A helical valine sits at the heart of this site on the target, a protein adenylyltransferase from Methanotrichaceae. The starting nanobody lays two aromatic rings against it and hydrogen-bonds to its backbone. All interfaces here are model-generated, and every effect on binding is predicted from them, not measured.

Target: MGTEMTGSNKEEEGSLDEILYILSKNKPVLAERYKVKSLGVFGSQVRGEARRDSDVDILVEFEETPDLFRFMDLEDDLVALLRRRVDLVTKRALKGNIGKRILSEVVEV

Starting nanobody: QVQLVESGGALVQPGGSLRLSCAASGFTVSTYSMRWYRQAPGKEREWVAGMYIYVRGTSYEDSVKGRFTISRDDARNTVYLQMNSLKPEDTAVYYCNVYPGRQYWGQGTQVTVSS

Backbone model:
């Protein structure tokens, strides 16, 4: 299995580098508007396993717990910025072994 | 043209250490996210570690966190995987991977952890 070219569309469609660039550029505004303490990407995007129709899994921690409408506004803003479906998860929602795995793989912006 | 060449795999006893190298050509390693994967016999390839551009971030599969460290030497255009406290379950062929418009893999390097 030497050097090879693959025809897989998932890496072309879900380029993590582009996602990280956009989030990095916009994080200061999002943090000010939504009181975001930390923002990161996890899941198949990080692992290089994303398909072109994969959601972008984003982990957020807030300085101040938002209400539902503010949370949904942040998610909507992230969808608009990335032009991708977003699955926005709070750090407080992480549980058990799945939570541990997510915290190990998350790439904070 | 993009090429990745892994090296440094060896037979080592449990508890030992190895450093794998992924020498890259045809692109600059600091401009793309780079990942290590491994594949044990009869198993699917699994992600191990990643190093990501635009942030100074690394991430690890849970079972290797604290034992493995991904790093980069820009002058040599090479990515490393330092593996400490090796266990028999770390036995696998290790591959590095990059995606500069399409996915590229190296040939892999065999790591065997056995007493």
């Amino acid at each position: 299995m030497g050097t090879e070219m693959t025809g897989s569309n998932k890496e072309e469609e879900g380029s993590l580098d582009e996602i990280l660039y956009i989030l990095s550029k916009n994080k200061p505004v999002l943090a000010e508007r939504y009181k975001v303490k930390s923002l990161g990407v996890f899941g198949s995007q990080v692992r290089g396993e994303a398909r072109r129709d994969s959601d972008v899994d984003i982990l957020v921690e807030f300085e101040e717990t938002p209400d539902l409408f503010r949370f949904m506004d942040l998610e909507d803003d992230l969808v608009a910025l990335l032009r991708r479906r977003v699955d926005l998860v709070t750090k407080r929602a992480l549980k058990g072994n799945i939570g541990k795995r997510i915290l190990s793989e998350v790439v904070e912006v | 043209q993009v090429q990745l060449v892994e090296s440094g795999g060896a037979l080592v006893q449990p508890g030992g250490s190895l450093r794998l190298s992924c020498a890259a050509s045809g692109f600059t390693v600091s401009t793309y996210s780079m990942r290590w994967y491994r594949q044990a016999p009869g198993k699917e390839r699994e992600w191990v570690a990643g190093m990501y551009i635009y942030v100074r971030g690394t991430s690890y599969e849970d079972s290797v966190k604290g034992r493995f460290t991904i790093s980069r030497d820009d002058a040599r255009n090479t990515v490393y995987l330092q593996m400490n406290s090796l266990k028999p379950e770390d036995t696998a062929v290790y591959y590095c991977n990059v995606y500069p418009g399409r996915q590229y893999w190296g040939q892999g390097t065999q790591v065997t952890v056995s007493s």

Numbering runs sequentially along each chain, with no antibody scheme, making that valine target V46. Mutations always belong to the binder, and each mutant is built on and compared with the reference, the best design so far.

## Mutant 1

Y32E and R35S alter CDR1, where Y32 grazes target D17 and R35 hydrogen-bonds to the backbone of target Q45 and V46. Following these mutations, predicted binding is far worse. No reliable pose emerges, plausibly because serine cannot match arginine's reach and glutamate repels target D17.

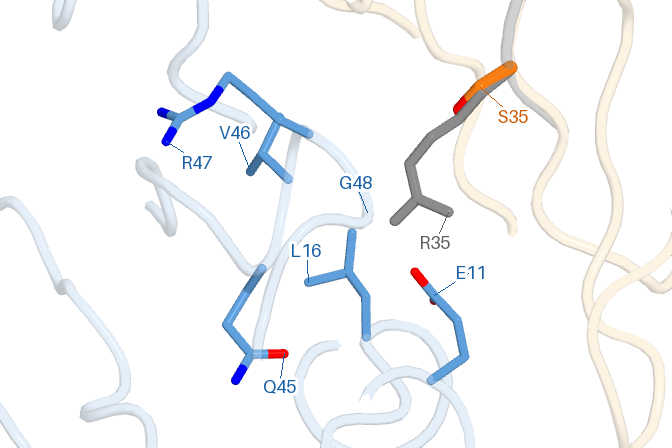
R35S overlaid on the reference pose, with the old side chain gray, the new orange, and target residues, including Q45 and V46, blue. These views use one predicted model apiece and draw its polar contacts as dashes; the text follows the consensus of the predictions, so the two can differ.

## Mutant 2

S33A and Y52F each remove a hydroxyl. Binder S33 hydrogen-bonds to target D17, and CDR2's Y52 to the backbone of target V46. The mutant shows greatly reduced predicted binding. It cannot be placed confidently, suggesting that at least one of these bonds matters.

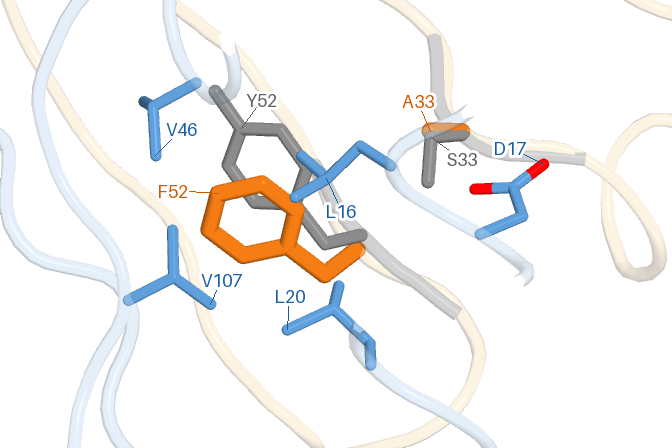
Y52F and S33A overlaid near target D17 and V46.

## Mutant 3

Y32V shrinks the residue grazing target D17, while R102Q neutralizes a CDR3 arginine that brushes target M5. This mutant is expected to bind more strongly, and becomes the reference. V32 still grazes target D17 and Q102 has no steady partner, so the contacts do not explain the gain.

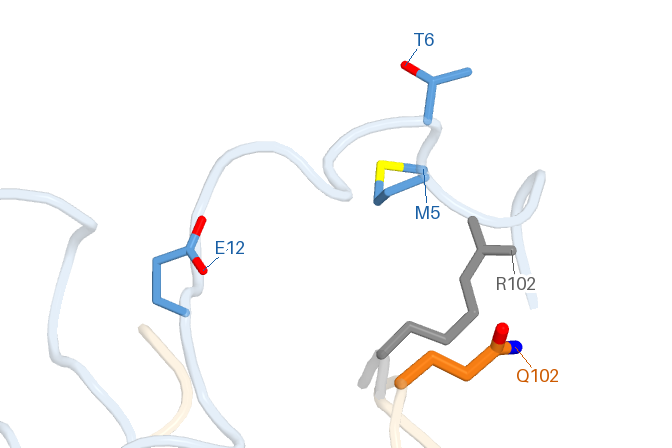
R102Q near target M5, T6 and E12.

## Mutant 4

S33D changes the partner of target D17, and S59G strips a CDR2 side chain bonded to the backbone of target E105. Introduce both and you get a steep decline in predicted binding. The pose is uncertain, perhaps because D33 would face another carboxylate while glycine offers no hydroxyl.

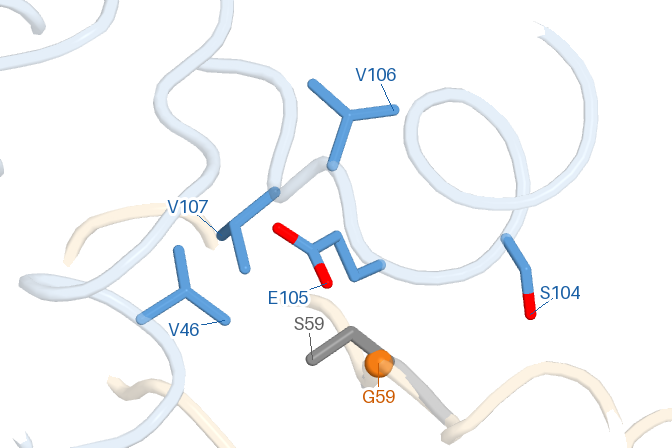
S59G overlaid near target S104 and E105.

## Mutant 5

Y54F, S59G and Y99L change residues touching target D17 and Y21, target E105, and target E13, respectively. Against the reference, the prediction is far worse. In a shifted pose, F54 keeps its partners, but G59 makes only glancing contact, CDR3's L99 disengages, and binder Y52 loses target L20. These losses probably add up.

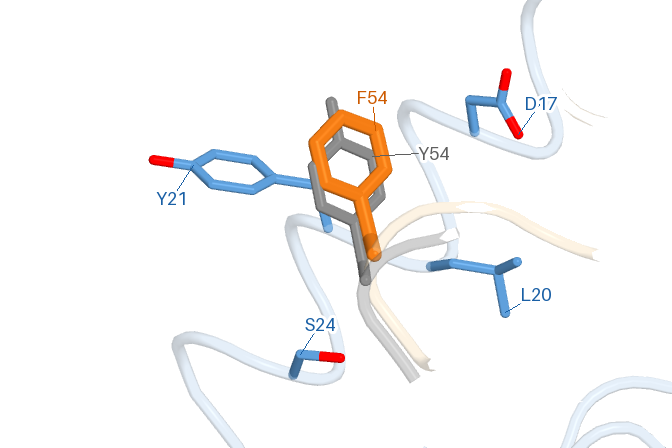
Y54F near target D17 and Y21.

## Mutant 6

S33M replaces the serine bonded to target D17, and Y99L the ring against target E13. After these mutations, the target is predicted to be bound far less well. No dependable pose forms. Since Y99L allows one in mutant 5, suspicion falls on the bulky methionine.

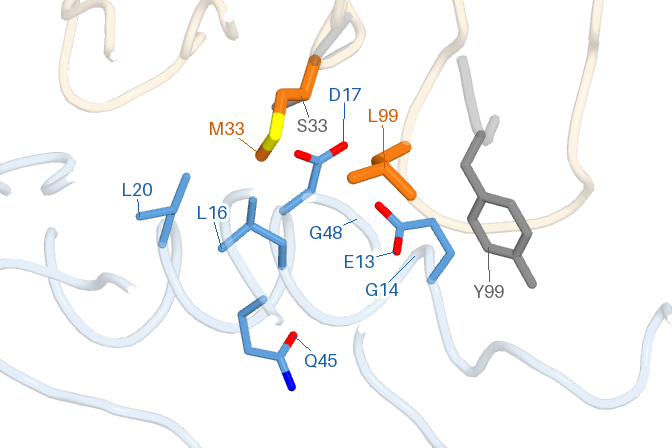
Y99L and S33M overlaid near target E13 and D17.

## Mutant 7

Y54R replaces the CDR2 ring lying on target D17 and Y21, while R56S and G101D change residues without steady partners. The mutant shows improved predicted binding, and all three mutations carry forward. R54 touches target D17, L20 and Y21, although binder Y52 loses target L20 and binder I53 loosens from target D17. Arginine's long stem and positive tip may suit this partly greasy, partly acidic patch, but its contribution is not isolated.

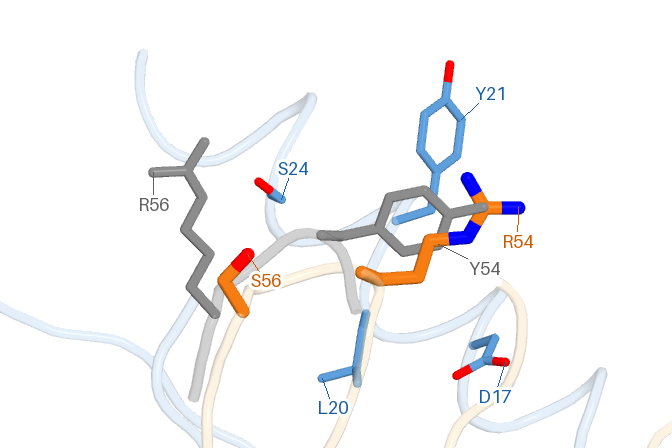
Y54R and R56S near target D17, L20 and Y21.

## Mutant 8

S59N enlarges the serine bonded to target E105, and Y99R replaces the ring on target E13. Binding is expected to be much weaker than the reference's. No convincing pose appears, hinting that opposite charge cannot make up for a poor fit at one or both positions.

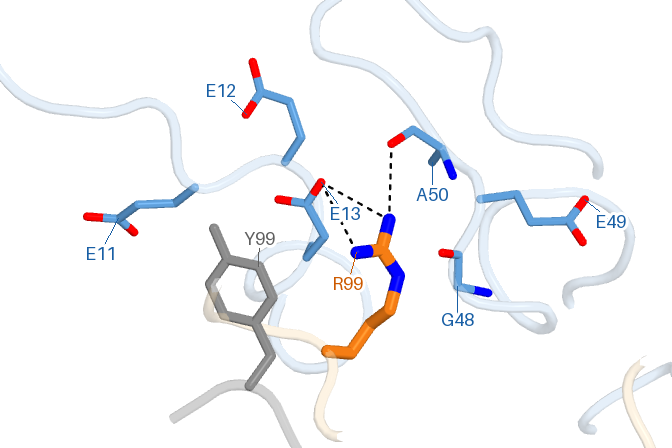
Y99R near target E11, E12 and E13.

## Mutant 9

V55I enlarges a CDR2 valine resting on target L20 and V109, and Q102R restores arginine at a position without steady contact. Together they bring a decline in computed binding. The nanobody sits differently, with I55 on target E18 and Y21 and R102 unengaged. The extra carbon may fit the original patch poorly.

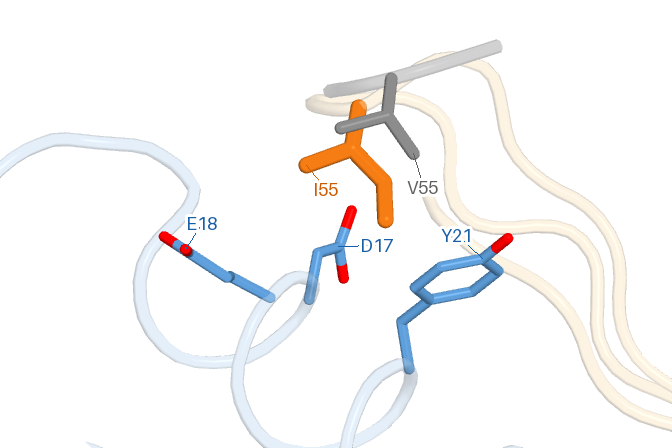
V55I near target E18 and Y21, with the old binder overlaid on the new pose.

## Mutant 10

S33R replaces the hydrogen-bond partner of target D17, and Q102N shortens an unengaged side chain. Relative to the reference, modelled binding is far worse. The pose is unresolved: arginine complements aspartate in charge, but is probably too long here.

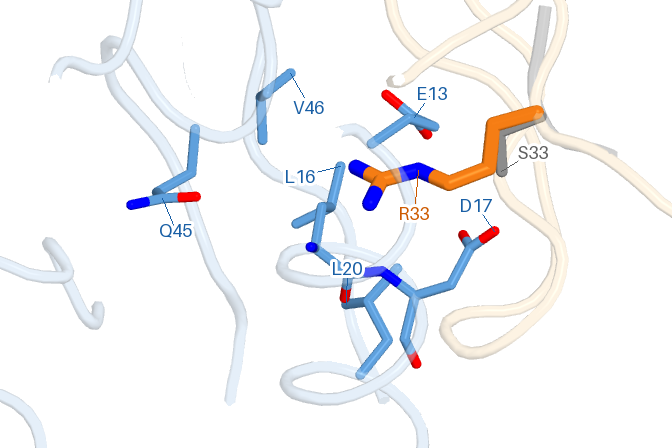
S33R overlaid near target L16 and D17.

## Mutant 11

S33D and Y99F change the partners of target D17 and E13, while Y52E replaces the ring nestled against target L16, V46 and V107. Following these mutations, predicted binding falls sharply. No trustworthy pose remains, likely because one new carboxylate faces an acid and the other a hydrophobic patch.

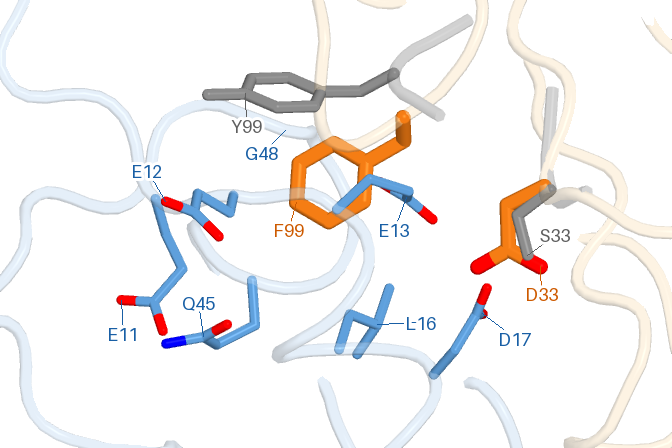
Y99F and S33D overlaid near target E13 and D17.

## Mutant 12

I53P replaces a CDR2 residue that skims target D17, and Y99F removes the hydroxyl from the ring on target E13. This mutant shows better predicted binding and becomes the reference. F99 lies against target E12 and E13, P53 has no steady contact, and binder R54 loses target D17. Proline may stiffen the loop, or phenylalanine may sit more snugly; the pair cannot be separated.

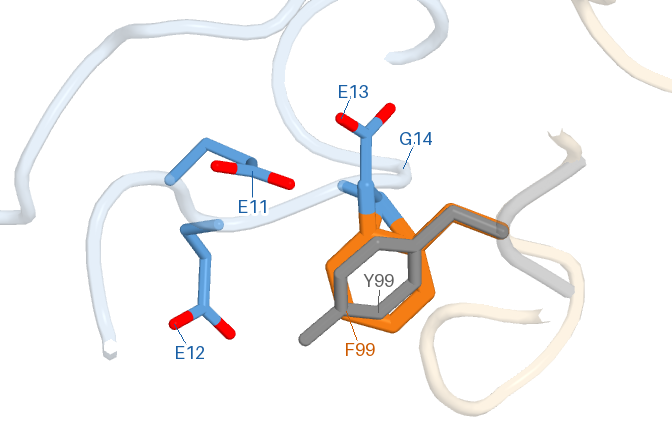
Y99F near target E12 and E13.

## Mutant 13

Y52D, R54K and S59T alter CDR2 residues touching target L16, V46 and V107, target L20 and Y21, and target E105, respectively. We expect far weaker binding than the reference's. There is no secure pose, and putting aspartate against hydrophobic side chains seems the likeliest cause.

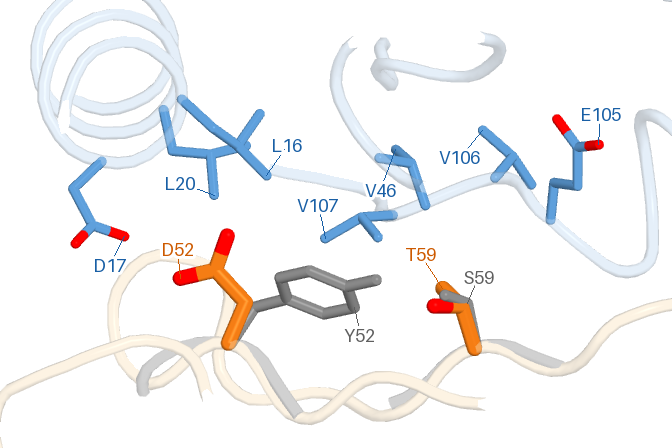
Y52D and S59T overlaid near target V46, E105 and V107.

## Mutant 14

S33Y and Y52W enlarge the residues hydrogen-bonded to target D17 and V46. Make both mutations and predicted binding drops steeply. The nanobody finds no clear placement, possibly because the larger rings crowd the centre of the interface.

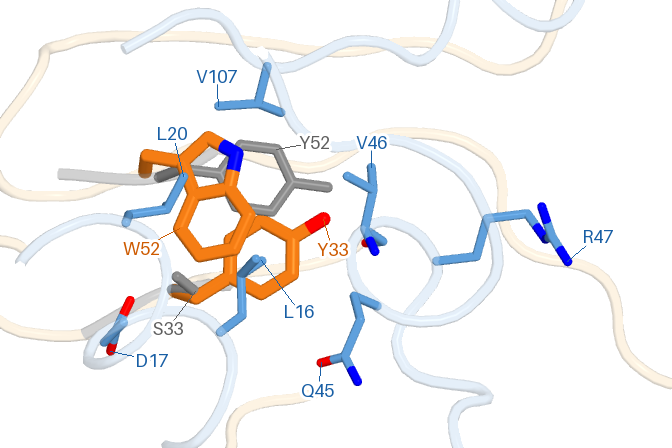
Y52W and S33Y overlaid near target D17 and V46.

## Mutant 15

S33Y again replaces the partner of target D17, now with R54K, at target L20 and Y21, and Q102F, where glutamine brushes target E4. The computed comparison with the reference comes out far worse. No firm pose results; tyrosine keeps a hydroxyl, but presumably holds it too far out.

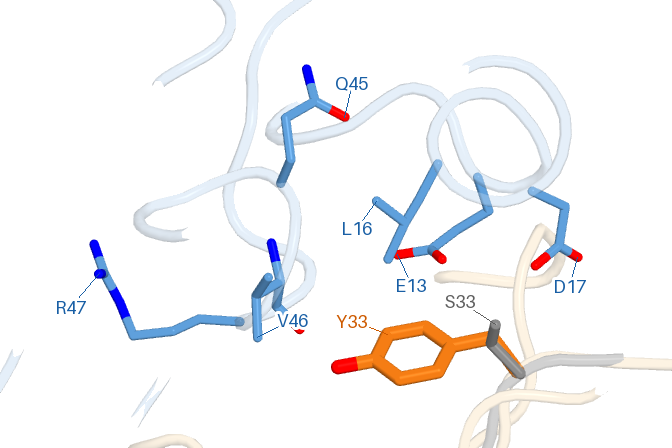
S33Y overlaid near target L16 and D17.

## Mutant 16

S33Q, Y52F and S59R replace the hydroxyl-bearing partners of target D17, V46 and E105. With these mutations, the target is predicted to be held far more weakly. The pose is undetermined, consistent with disrupting several short, directional bonds at once.

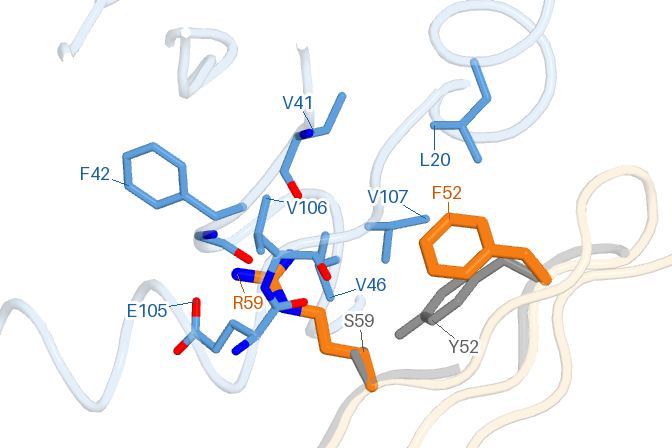
Y52F and S59R overlaid near target V46 and E105.

## Mutant 17

Y52W enlarges the ring on target L16, V46 and V107, and Q102K changes the residue brushing target E4. The mutant shows much poorer modelled binding. The pose shifts: W52 lies on target D17, L20, Y21 and V109 without tyrosine's backbone bond, K102 is unengaged, and binder R35 loses target R47. Tryptophan apparently cannot use tyrosine's niche.

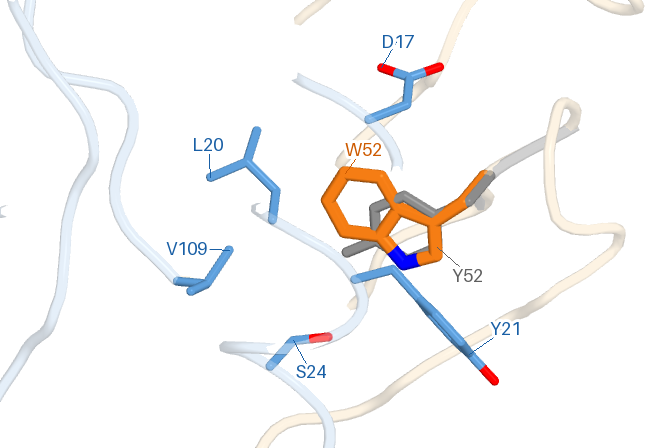
Y52W near target L20, Y21 and V109, with the old binder overlaid on the new pose.

## Mutant 18

V55Q makes the partner of target L20 and V109 polar, while M34Q and P100G change CDR1 and CDR3 residues lacking steady contacts. The expectation is much weaker binding. No credible pose survives, perhaps through lost hydrophobic contact, perhaps because the other two mutations loosen their loops.

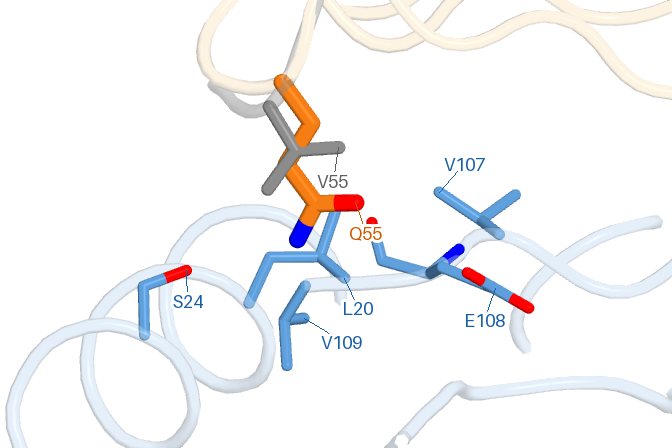
V55Q overlaid near target L20 and V109.

## Mutant 19

V55L lengthens the side chain on target L20 and V109, and F99Y returns a hydroxyl to the ring on target E12 and E13. Introduce these and you get a large predicted decline. L55 keeps valine's partners, Y99 touches target E11 and E12 and bonds backbone to backbone with target E13, and binder R54 regains target D17. However, binder S33 loses its hydrogen bond to target D17, which may outweigh those gains.

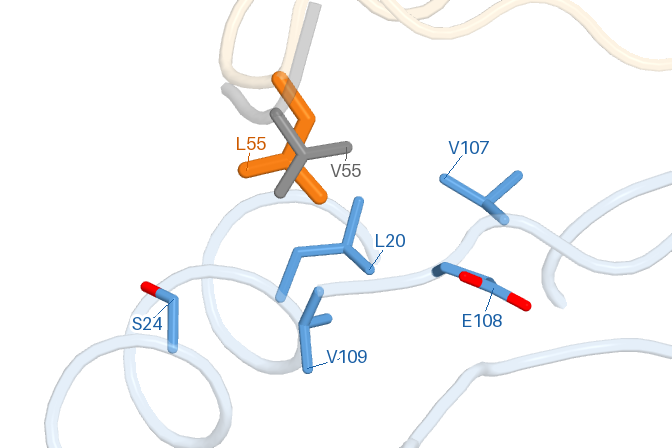
V55L near target L20 and V109.

## What the target wants

The best design is mutant 12, carrying Y32V, I53P, Y54R, R56S, Y99F, G101D and R102Q. Its interface is confidently modelled, and it is predicted to bind far better than the start.

Final nanobody: QVQLVESGGALVQPGGSLRLSCAASGFTVSTVSMRWYRQAPGKEREWVAGMYPRVSGTSYEDSVKGRFTISRDDARNTVYLQMNSLKPEDTAVYYCNVFPDQQYWGQGTQVTVSS

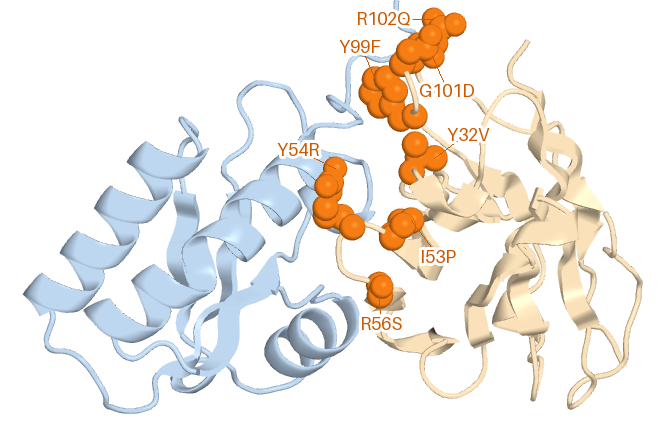
The final complex, with the target pale blue, the binder pale orange and mutated side chains as orange spheres.

The predictions favor keeping the hydrogen bonds to the target's backbone: binder R35 to target Q45 and V46, Y37 to target R47, Y52 to target V46, S59 to target E105, and Y60's backbone to target S104. Framework W47 covers target V46, and in the final model binder R35 also forms a salt bridge with target E13.

They also favor small hydroxyl-bearing serines at binder positions 33 and 59, tyrosine at 52 and compact valine at 55. Every mutant altering one of these fares worse, though always alongside other mutations. Predicted gains come around this core, in combinations that include proline at 53, arginine at 54 and phenylalanine at 99. Avoid extra bulk in the core, acids at binder positions 33 and 52, and new contacts that cost the hydrogen bond to target D17.